# Side-chain requirements of a nanobody against an Acetobacteraceae DUF952 protein

The target, a DUF952 domain-containing protein from Acetobacteraceae: MSQSLCHVATEADWSAAQAGEVYAPAALARDGFLHCCTEAQLGFVLARHFTGATGLLVLRFDPDRVGAAIEWVRSEPDQDPFPHLFGPLPTAAIVSATPA

The starting binder, a 123-residue nanobody: QVQLQESGGGLVQAGGSLRVSCAASGRTSSISVYAWFRQAPGKEREFLAAMPTYLEDKYGDSVRGRFTISRDYAKNSVDLQLDGLRPEDTAVYYCAALRYYRNVDDESNYDYWGQGTQVTVSS

Structure prediction before any mutation:
């Protein structure tokens, strides 16, 4: 069984996704992919990129249930790679949405 | 260490367009936000746009709808497209980078700054 991956979302984008059954925030169009992480990487992501931000949820999803490609990208040679999801995230693939 | 270098400034007629670019080098994985500011002579530095890695772009009120921040992953640059330029847009344009996310429109939060690129808009 594959492990869930994480994506940090705003409450507004999550609400919009539930109305449309697909999570596709503006950042997807901007970047061409969604920034994701493993559970082990989540603490680092929240501390670096989201300190002081409010109204955030962690979406945990099953990578086997997304239609789009996941590429594991290493930004620095000495870092573990991070997963990038190259398309929208179906709400059917999301297994939990919990406060960050 | 992160180094930022702006380019693309110059002289343009009112109503024209210009693209300024910010090349980032060094440990760029440490950067959470890239931003553009400008400073006209005798004025305080003004927030233009920010592009947080994990959050939506933010624009200053005076430039909303005219300026567009974007990222070129192939060139590792953060660009600002300047459309509908006016003489009052004449300024030195600065790229800035912030390691840990916080209020993106507060210049005092930024860790790294480029040297700036001059944009001059003639009437």
């Amino acid at each position: 069984m594959s492990q869930s991956l994480c994506h940090v979302a705003t409450e507004a984008d999550w609400s919009a996704a539930q109305a449309g059954e697909v999570y596709a925030p503006a950042a997807l169009a901007r970047d061409g992919f969604l920034h994701c992480c493993t559970e082990a990487q989540l603490g680092f992501v929240l501390a670096r990129h989201f300190t002081g931000a409010t109204g955030l949820l962690v979406l945990r999803f099953d990578p086997d249930r997304v239609g789009a490609a996941i590429e594991w990208v290493r930004s620095e040679p000495d870092q573990d790679p991070f997963p990038h999801l190259f398309g929208p995230l179906p709400t059917a693939a999301i297994v939990s949405a919990t406060p960050a | 260490q992160v180094q930022l270098q702006e380019s693309g400034g110059g002289l343009v007629q009112a109503g024209g367009s210009l693209r300024v670019s910010c090349a980032a080098s060094g440990r760029t994985s440490s950067i959470s936000v890239y931003a553009w500011f400008r400073q006209a002579p005798g004025k305080e530095r003004e927030f233009l746009a920010a592009m947080p890695t994990y959050l939506e772009d933010k624009y200053g009120d005076s430039v909303r709808g005219r300026f567009t921040i974007s990222r070129d992953y192939a060139k590792n640059s953060v660009d600002l497209q300047l459309d509908g330029l006016r003489p009052e847009d004449t300024a030195v344009y600065y790229c800035a980078a912030l390691r840990y996310y916080r209020n993106v429109d507060d210049e005092s939060n930024y860790d790294y700054w480029g040297q700036g690129t001059q944009v001059t808009v003639s009437s």

The site combines helical target residues, including R30, D31, R48 and H49, with loop residues such as H35, F50, E76 and D78. Initially, the binder's CDR1 loop meets E76, D78, R48 and H49, CDR2 runs from R30 to F50, and CDR3 lies along R48 to F50. Numbering is sequential along each chain and follows no antibody scheme.

All structures and outcomes here come from a computational model and, though plausible, are untested by experiment. Each design is compared with its parent, the best design up to that point.

## 1. Position 101

Mutating Y to T at position 101, in CDR3, leaves the design behind in the prediction. The parent's tyrosine rests against target H49 and F50 and shares a backbone hydrogen bond with target R48. The variant cannot be placed reliably, perhaps because threonine is too short to replace the ring.

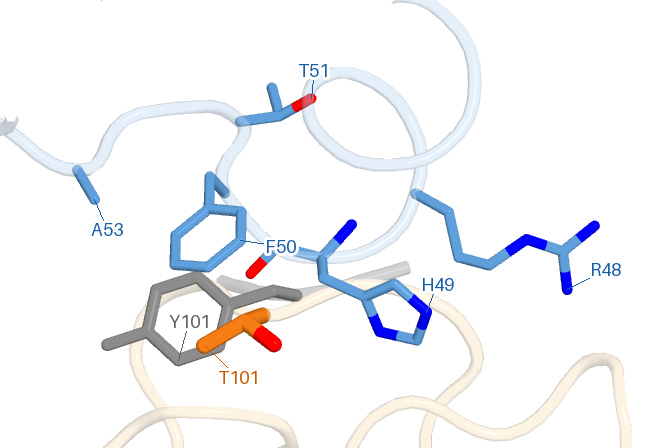
Y to T at position 101, overlaid on the parent's pose near target R48, H49 and F50, with the old side chain gray, the new one orange and target residues blue. The close-ups each come from a single predicted structure, whose polar contacts are dashed; the description keeps to bonds found in a majority of the models.

## 2. Positions 31 and 52

This design combines I to L at position 31 with P to I at position 52, and is inferior by the score. In the parent, binder I31 in CDR1 only grazes target R48 and H49, while P52 in CDR2 makes a backbone hydrogen bond to target R30. No dependable pose emerges. Losing proline may loosen CDR2, but either mutation could be responsible.

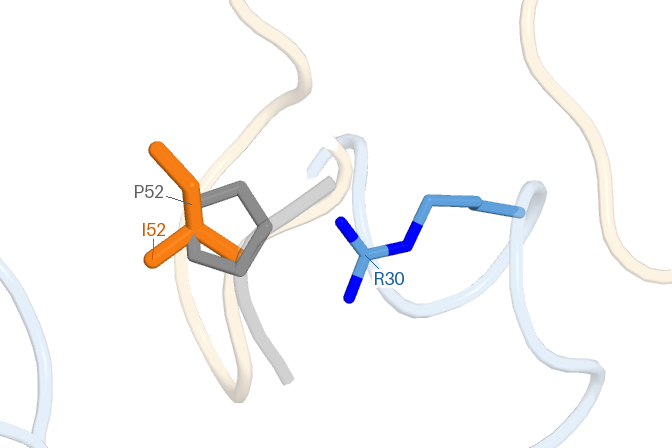
P to I at position 52, overlaid on the parent's pose beside target R30.

## 3. Positions 55 and 56

With L to P at position 55 and E to G at position 56, both in CDR2, the design comes out behind. Binder L55 ordinarily touches target F50 and bonds to target R30 through its backbone; E56 touches target A26 and sits near the like-charged target D13. The variant's placement is uncertain. Proline restricts a backbone and glycine frees it, so the pair may reshape the loop.

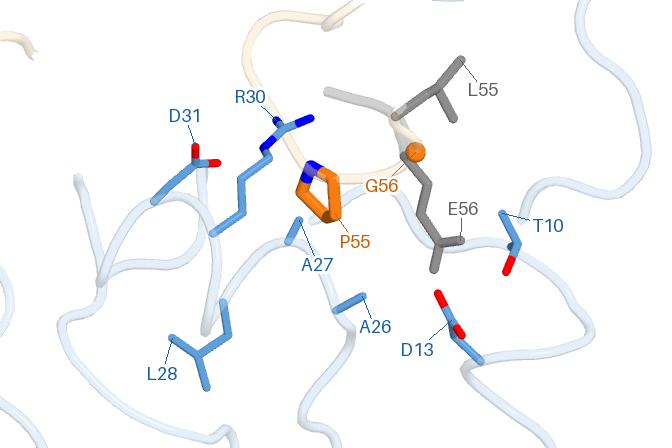
L to P at position 55 and E to G at position 56, overlaid on the parent's pose near target D13, A26 and R30.

## 4. Position 30

The mutation S to D at position 30, in CDR1, comes out ahead in the prediction, and this design becomes the parent. The backbone hydrogen bond to target R48 persists, now with a negative side chain near that arginine, a plausible source of the gain. Elsewhere, binder R99 adds a backbone bond to R48, and framework Y73 settles against target D31.

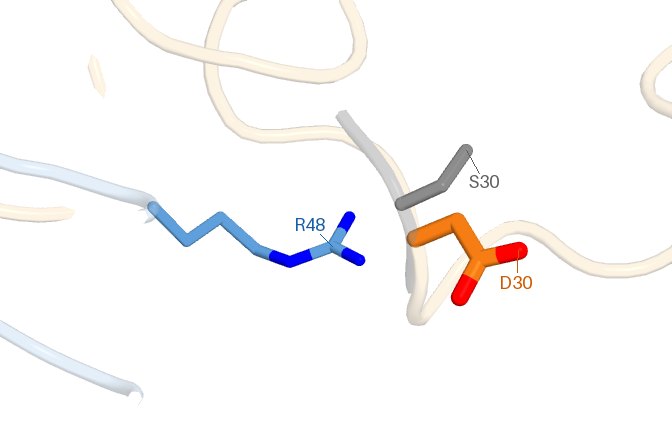
S to D at position 30, beside target R48.

## 5. Positions 54 and 100

Pairing Y to Q at position 54 with Y to W at position 100 gives a design far superior by the score, and both mutations are carried forward. In CDR2, glutamine keeps the tyrosine's contacts with target H35, H49 and F50, gives up V45 and adds a hydrogen bond to H49. In CDR3, tryptophan loses a hydrogen bond to target R48 but spreads its larger ring across F44, A47 and R48.

Binder T53 also gains a hydrogen bond to target H49, while binder S32 exchanges its own for close contact with R48 and H49. Better polar pairing and broader coverage may both contribute.

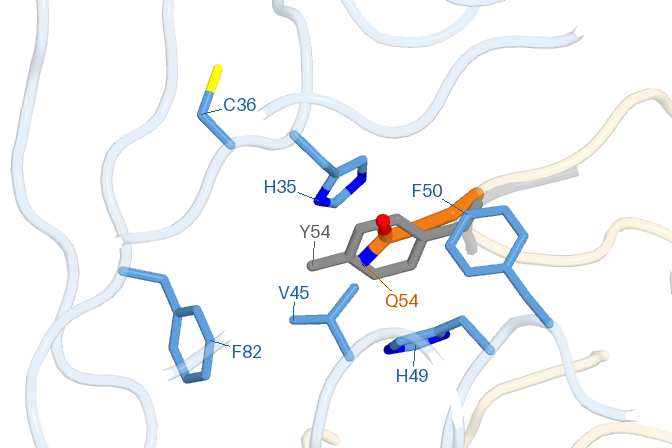
Y to Q at position 54, among target H35, V45, H49 and F50.

## 6. Positions 56 and 100

Changing E to Y at position 56 and W to F at position 100 puts the design far behind, without a trustworthy pose. The first mutation removes a like charge near target D13; the second shrinks the ring covering target F44, A47 and R48. Any electrostatic relief seems outweighed, whether by tyrosine's bulk or phenylalanine's smaller surface.

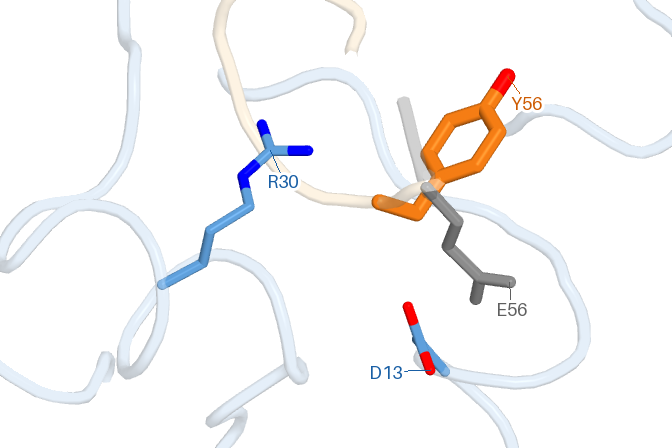
E to Y at position 56, overlaid on the parent's pose near target D13 and R30.

## 7. Position 51

By the score, M to Y at position 51 is far inferior to the parent. The flexible CDR2 methionine lies against target R30, whereas the variant has no reliable placement. A rigid ring may be hard to accommodate in the loop as it stands.

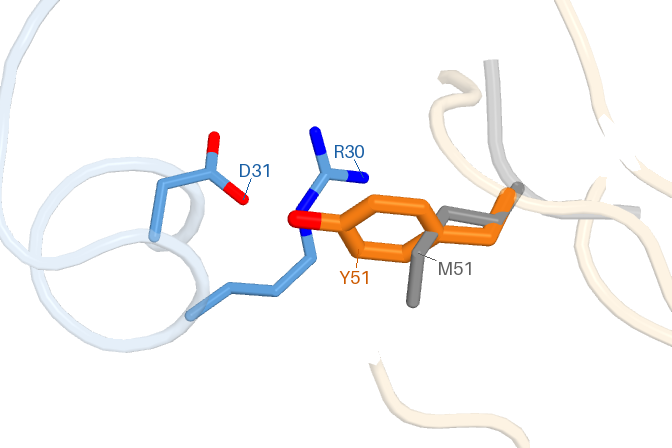
M to Y at position 51, overlaid on the parent's pose beside target R30 and D31.

## 8. Position 53

The design with T to I at position 53, in CDR2, falls far behind in the prediction. Threonine hydrogen-bonds to target H49 and, through its backbone, to target R30 and H35. Isoleucine retains only the R30 bond and leans against H35. In this parent, nonpolar contact apparently fails to repay the lost bonds.

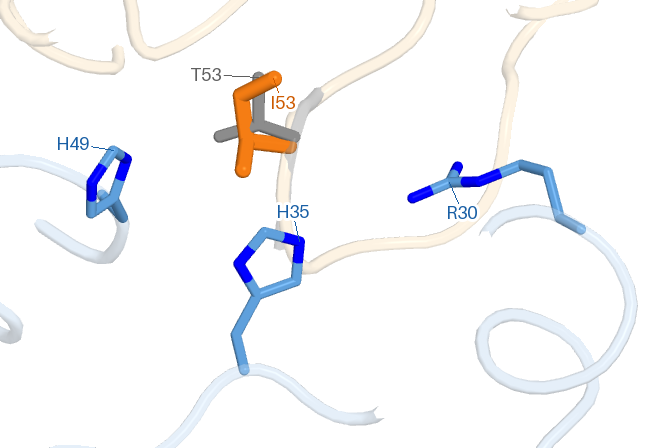
T to I at position 53, near target R30, H35 and H49.

## 9. Positions 55 and 56

Together, L to Y at position 55 and E to Q at position 56 prove far inferior by the score. The model cannot settle on a pose. Glutamine removes the charge near target D13 with little change in size, so suspicion falls on the ring replacing leucine beside target F50, although neither mutation is tested alone.

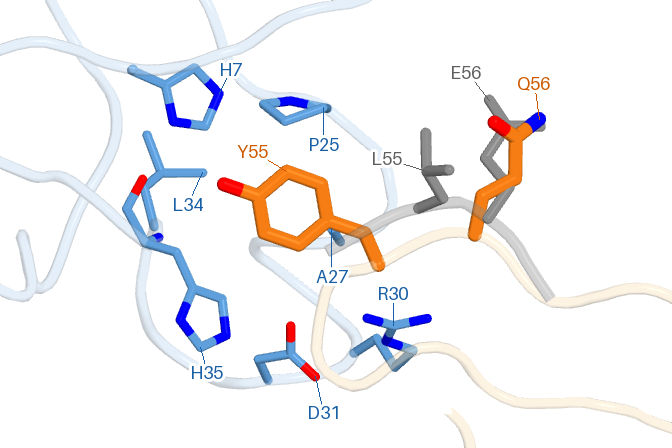
L to Y at position 55 and E to Q at position 56, overlaid on the parent's pose near target R30, D31 and H35.

## 10. Position 54

Mutating Q to L at position 54 brings the design out behind. Leucine still touches target H35, H49 and F50, but cannot hydrogen-bond to H49. Binder T53 loses its bond to that histidine too, and binder Y101 parts from F50. This partly aromatic patch seems to reward a polar amide over a purely hydrophobic side chain.

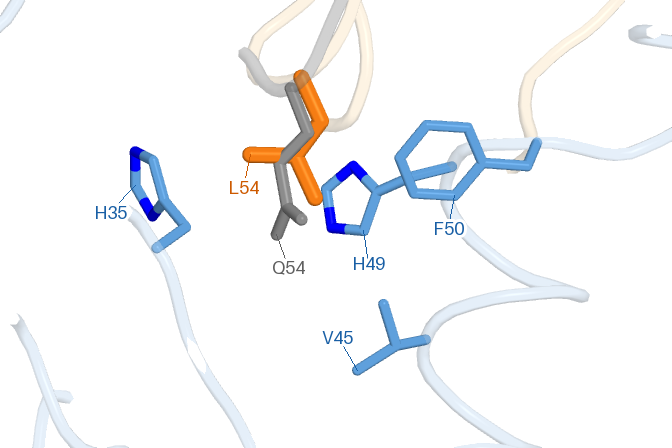
Q to L at position 54, among target H35, V45, H49 and F50.

## 11. Positions 30 and 100

Combining D to S at position 30 with W to T at position 100 is far inferior by the score. In the parent, binder D30 has both a backbone bond and a salt bridge to target R48; serine scarcely reaches it. Threonine keeps contact with R48 but loses target F44 and A47. The arginine's surroundings are thus thinned from two sides, probably explaining the decline.

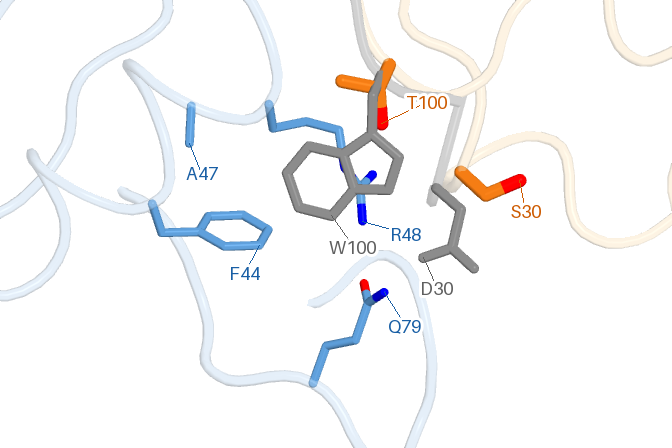
W to T at position 100 and D to S at position 30, near target F44, A47, R48 and Q79.

## 12. Positions 51 and 53

Made together, M to Y at position 51 and T to I at position 53 come out ahead in the prediction, and this design becomes the parent. Tyrosine keeps methionine's contact with target R30 and adds hydrogen bonds to target R30 and D31. Isoleucine preserves the backbone bond to R30, loses those to target H35 and H49, and rests against H49.

Each mutation alone falls far behind the same parent, in designs 7 and 8, so the benefit depends on the pair. Isoleucine touches H49 here and H35 when alone, suggesting a shift in CDR2 that lets the tyrosine find its partners.

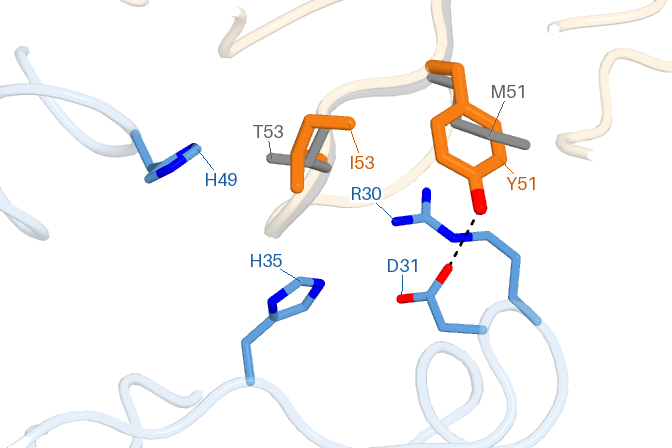
T to I at position 53 and M to Y at position 51, near target R30, D31, H35 and H49.

## 13. Positions 30 and 55

With D to E at position 30 and L to E at position 55, the design lands far behind and its placement is unresolved. The first mutation keeps the charge facing target R48 but lengthens its reach. The second puts a charge where leucine meets the nonpolar target F50, which is chemically the likelier, though unproven, cause.

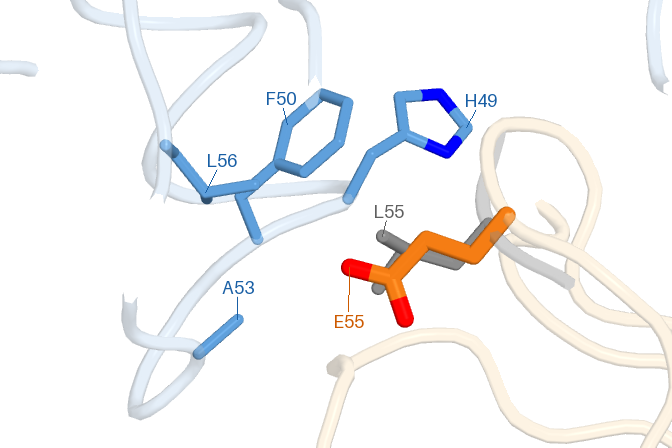
L to E at position 55, overlaid on the parent's pose near target H49, F50 and A53.

## 14. Positions 30 and 54

The score ranks D to R at position 30, combined with Q to Y at position 54, as far inferior. Arginine keeps the backbone bond to target R48 but replaces the salt bridge with a like charge. Tyrosine regains target V45, while binder I53 loses contact with target H49 and binder S32 trades packing for hydrogen bonds. Both the charge reversal and the restored ring may be costly.

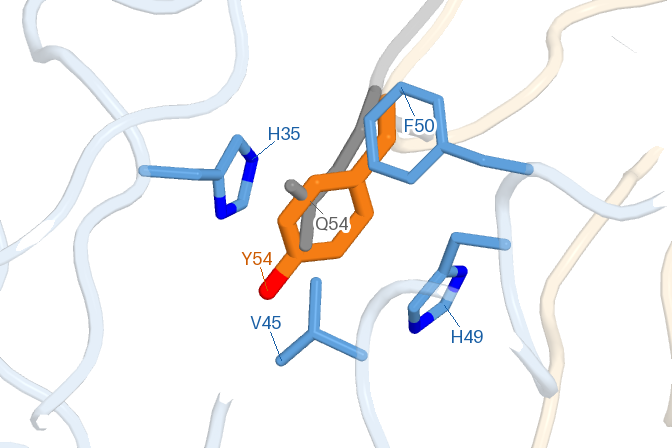
Q to Y at position 54, among target H35, V45, H49 and F50.

## 15. Position 32

Mutating S to R at position 32, in CDR1, sends the design far behind in the prediction. The small serine fits against target R48 and H49, and the variant yields no credible pose. A long, positive side chain probably both crowds this spot and repels R48.

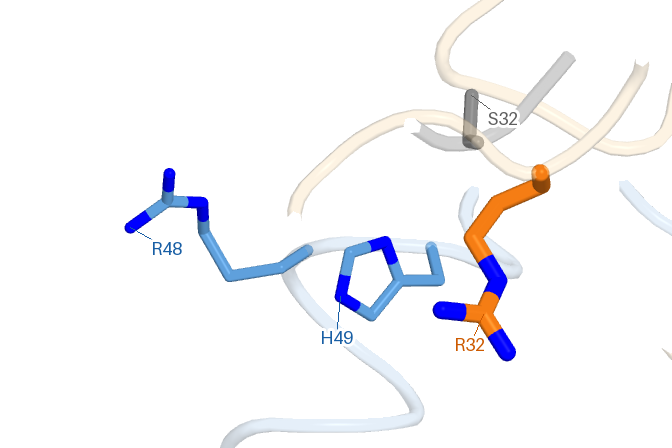
S to R at position 32, beside target R48 and H49.

## 16. Positions 26 and 100

The design carrying G to R at position 26 and W to L at position 100 is far inferior by the score. In CDR1, glycine hardly meets target E76, whereas arginine forms a salt bridge with it. However, binder R27 loses its packing against E76 and its bridge to target D78, and binder S29 loses its hydrogen bond to E76. Leucine meanwhile touches target R48 but no longer A47. The new bridge seems to come at the expense of existing contacts.

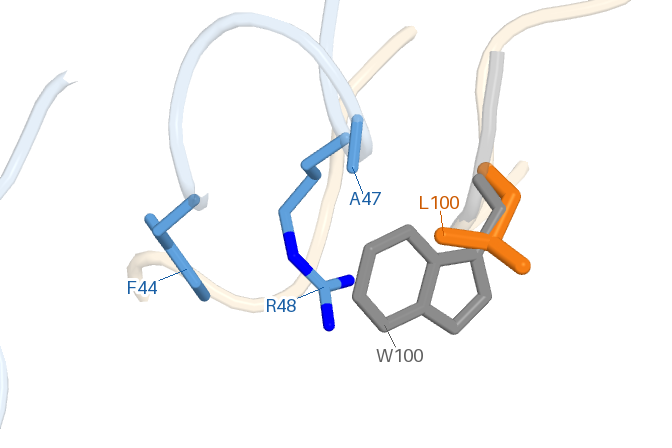
W to L at position 100, near target F44, A47 and R48.

## 17. Positions 29 and 52

With S to G at position 29 and P to F at position 52, the design comes out behind. In CDR1, serine touches target E76 and hydrogen-bonds to E76 and Q79; glycine offers just a backbone bond to E76. Phenylalanine keeps proline's backbone bond to target R30 and adds nothing. Binder T28, D30 and S32 gain hydrogen bonds, while Y73 loses packing against target D31. These mixed changes do not clearly explain the result.

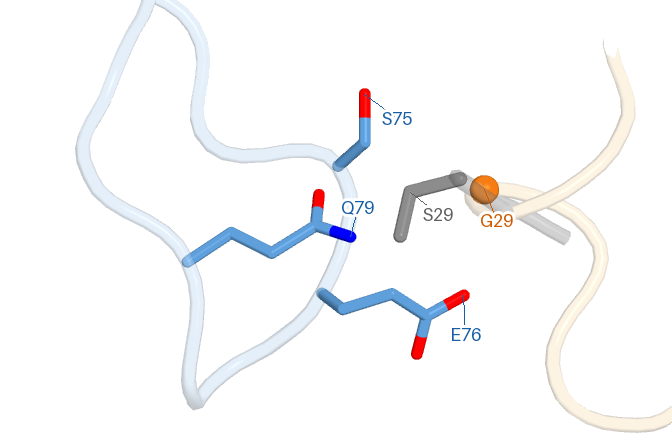
S to G at position 29, near target S75, E76 and Q79.

## What the target asks of a binder

Design 12 is the best overall, far ahead of the start and with a confidently predicted interface. It carries the mutations of designs 4, 5 and 12.

Its sequence: QVQLQESGGGLVQAGGSLRVSCAASGRTSDISVYAWFRQAPGKEREFLAAYPIQLEDKYGDSVRGRFTISRDYAKNSVDLQLDGLRPEDTAVYYCAALRWYRNVDDESNYDYWGQGTQVTVSS

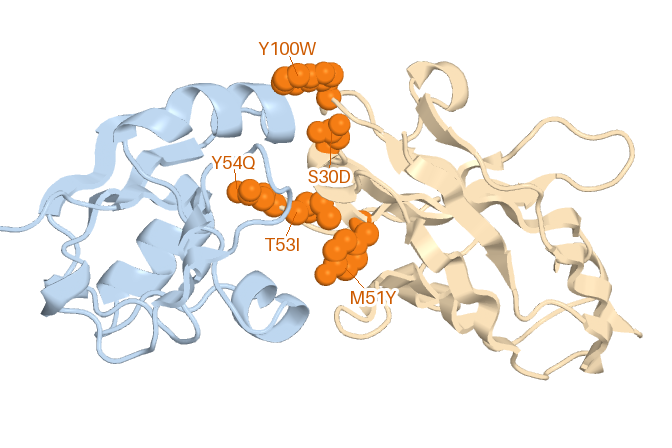
The final complex, with the target pale blue, the binder pale orange and side chains that differ from the start as orange spheres.

Around target R48, the predictions favor aspartate at binder position 30, a small residue such as serine at 32 and a broad tryptophan at 100. Beside target H49 and F50, they favor polar glutamine at 54, nonpolar leucine at 55 and the tyrosine ring at 101. Tyrosine at 51, bonding to target R30 and D31, is favored together with isoleucine at 53. The best design also retains binder P52, D57 and Y73 at that patch, and binder R27 and S29 against the target's acidic E76 and D78 loop.

The predictions disfavor added positive charge near target R48, smaller residues at binder positions 100 and 101, and either half of the 51 and 53 pair alone. Binder E56 remains near the like-charged target D13, yet no design replacing it comes out ahead. Those replacements, like all those at 52, 55 and 100, come with a second mutation, so preferences at these positions remain tentative.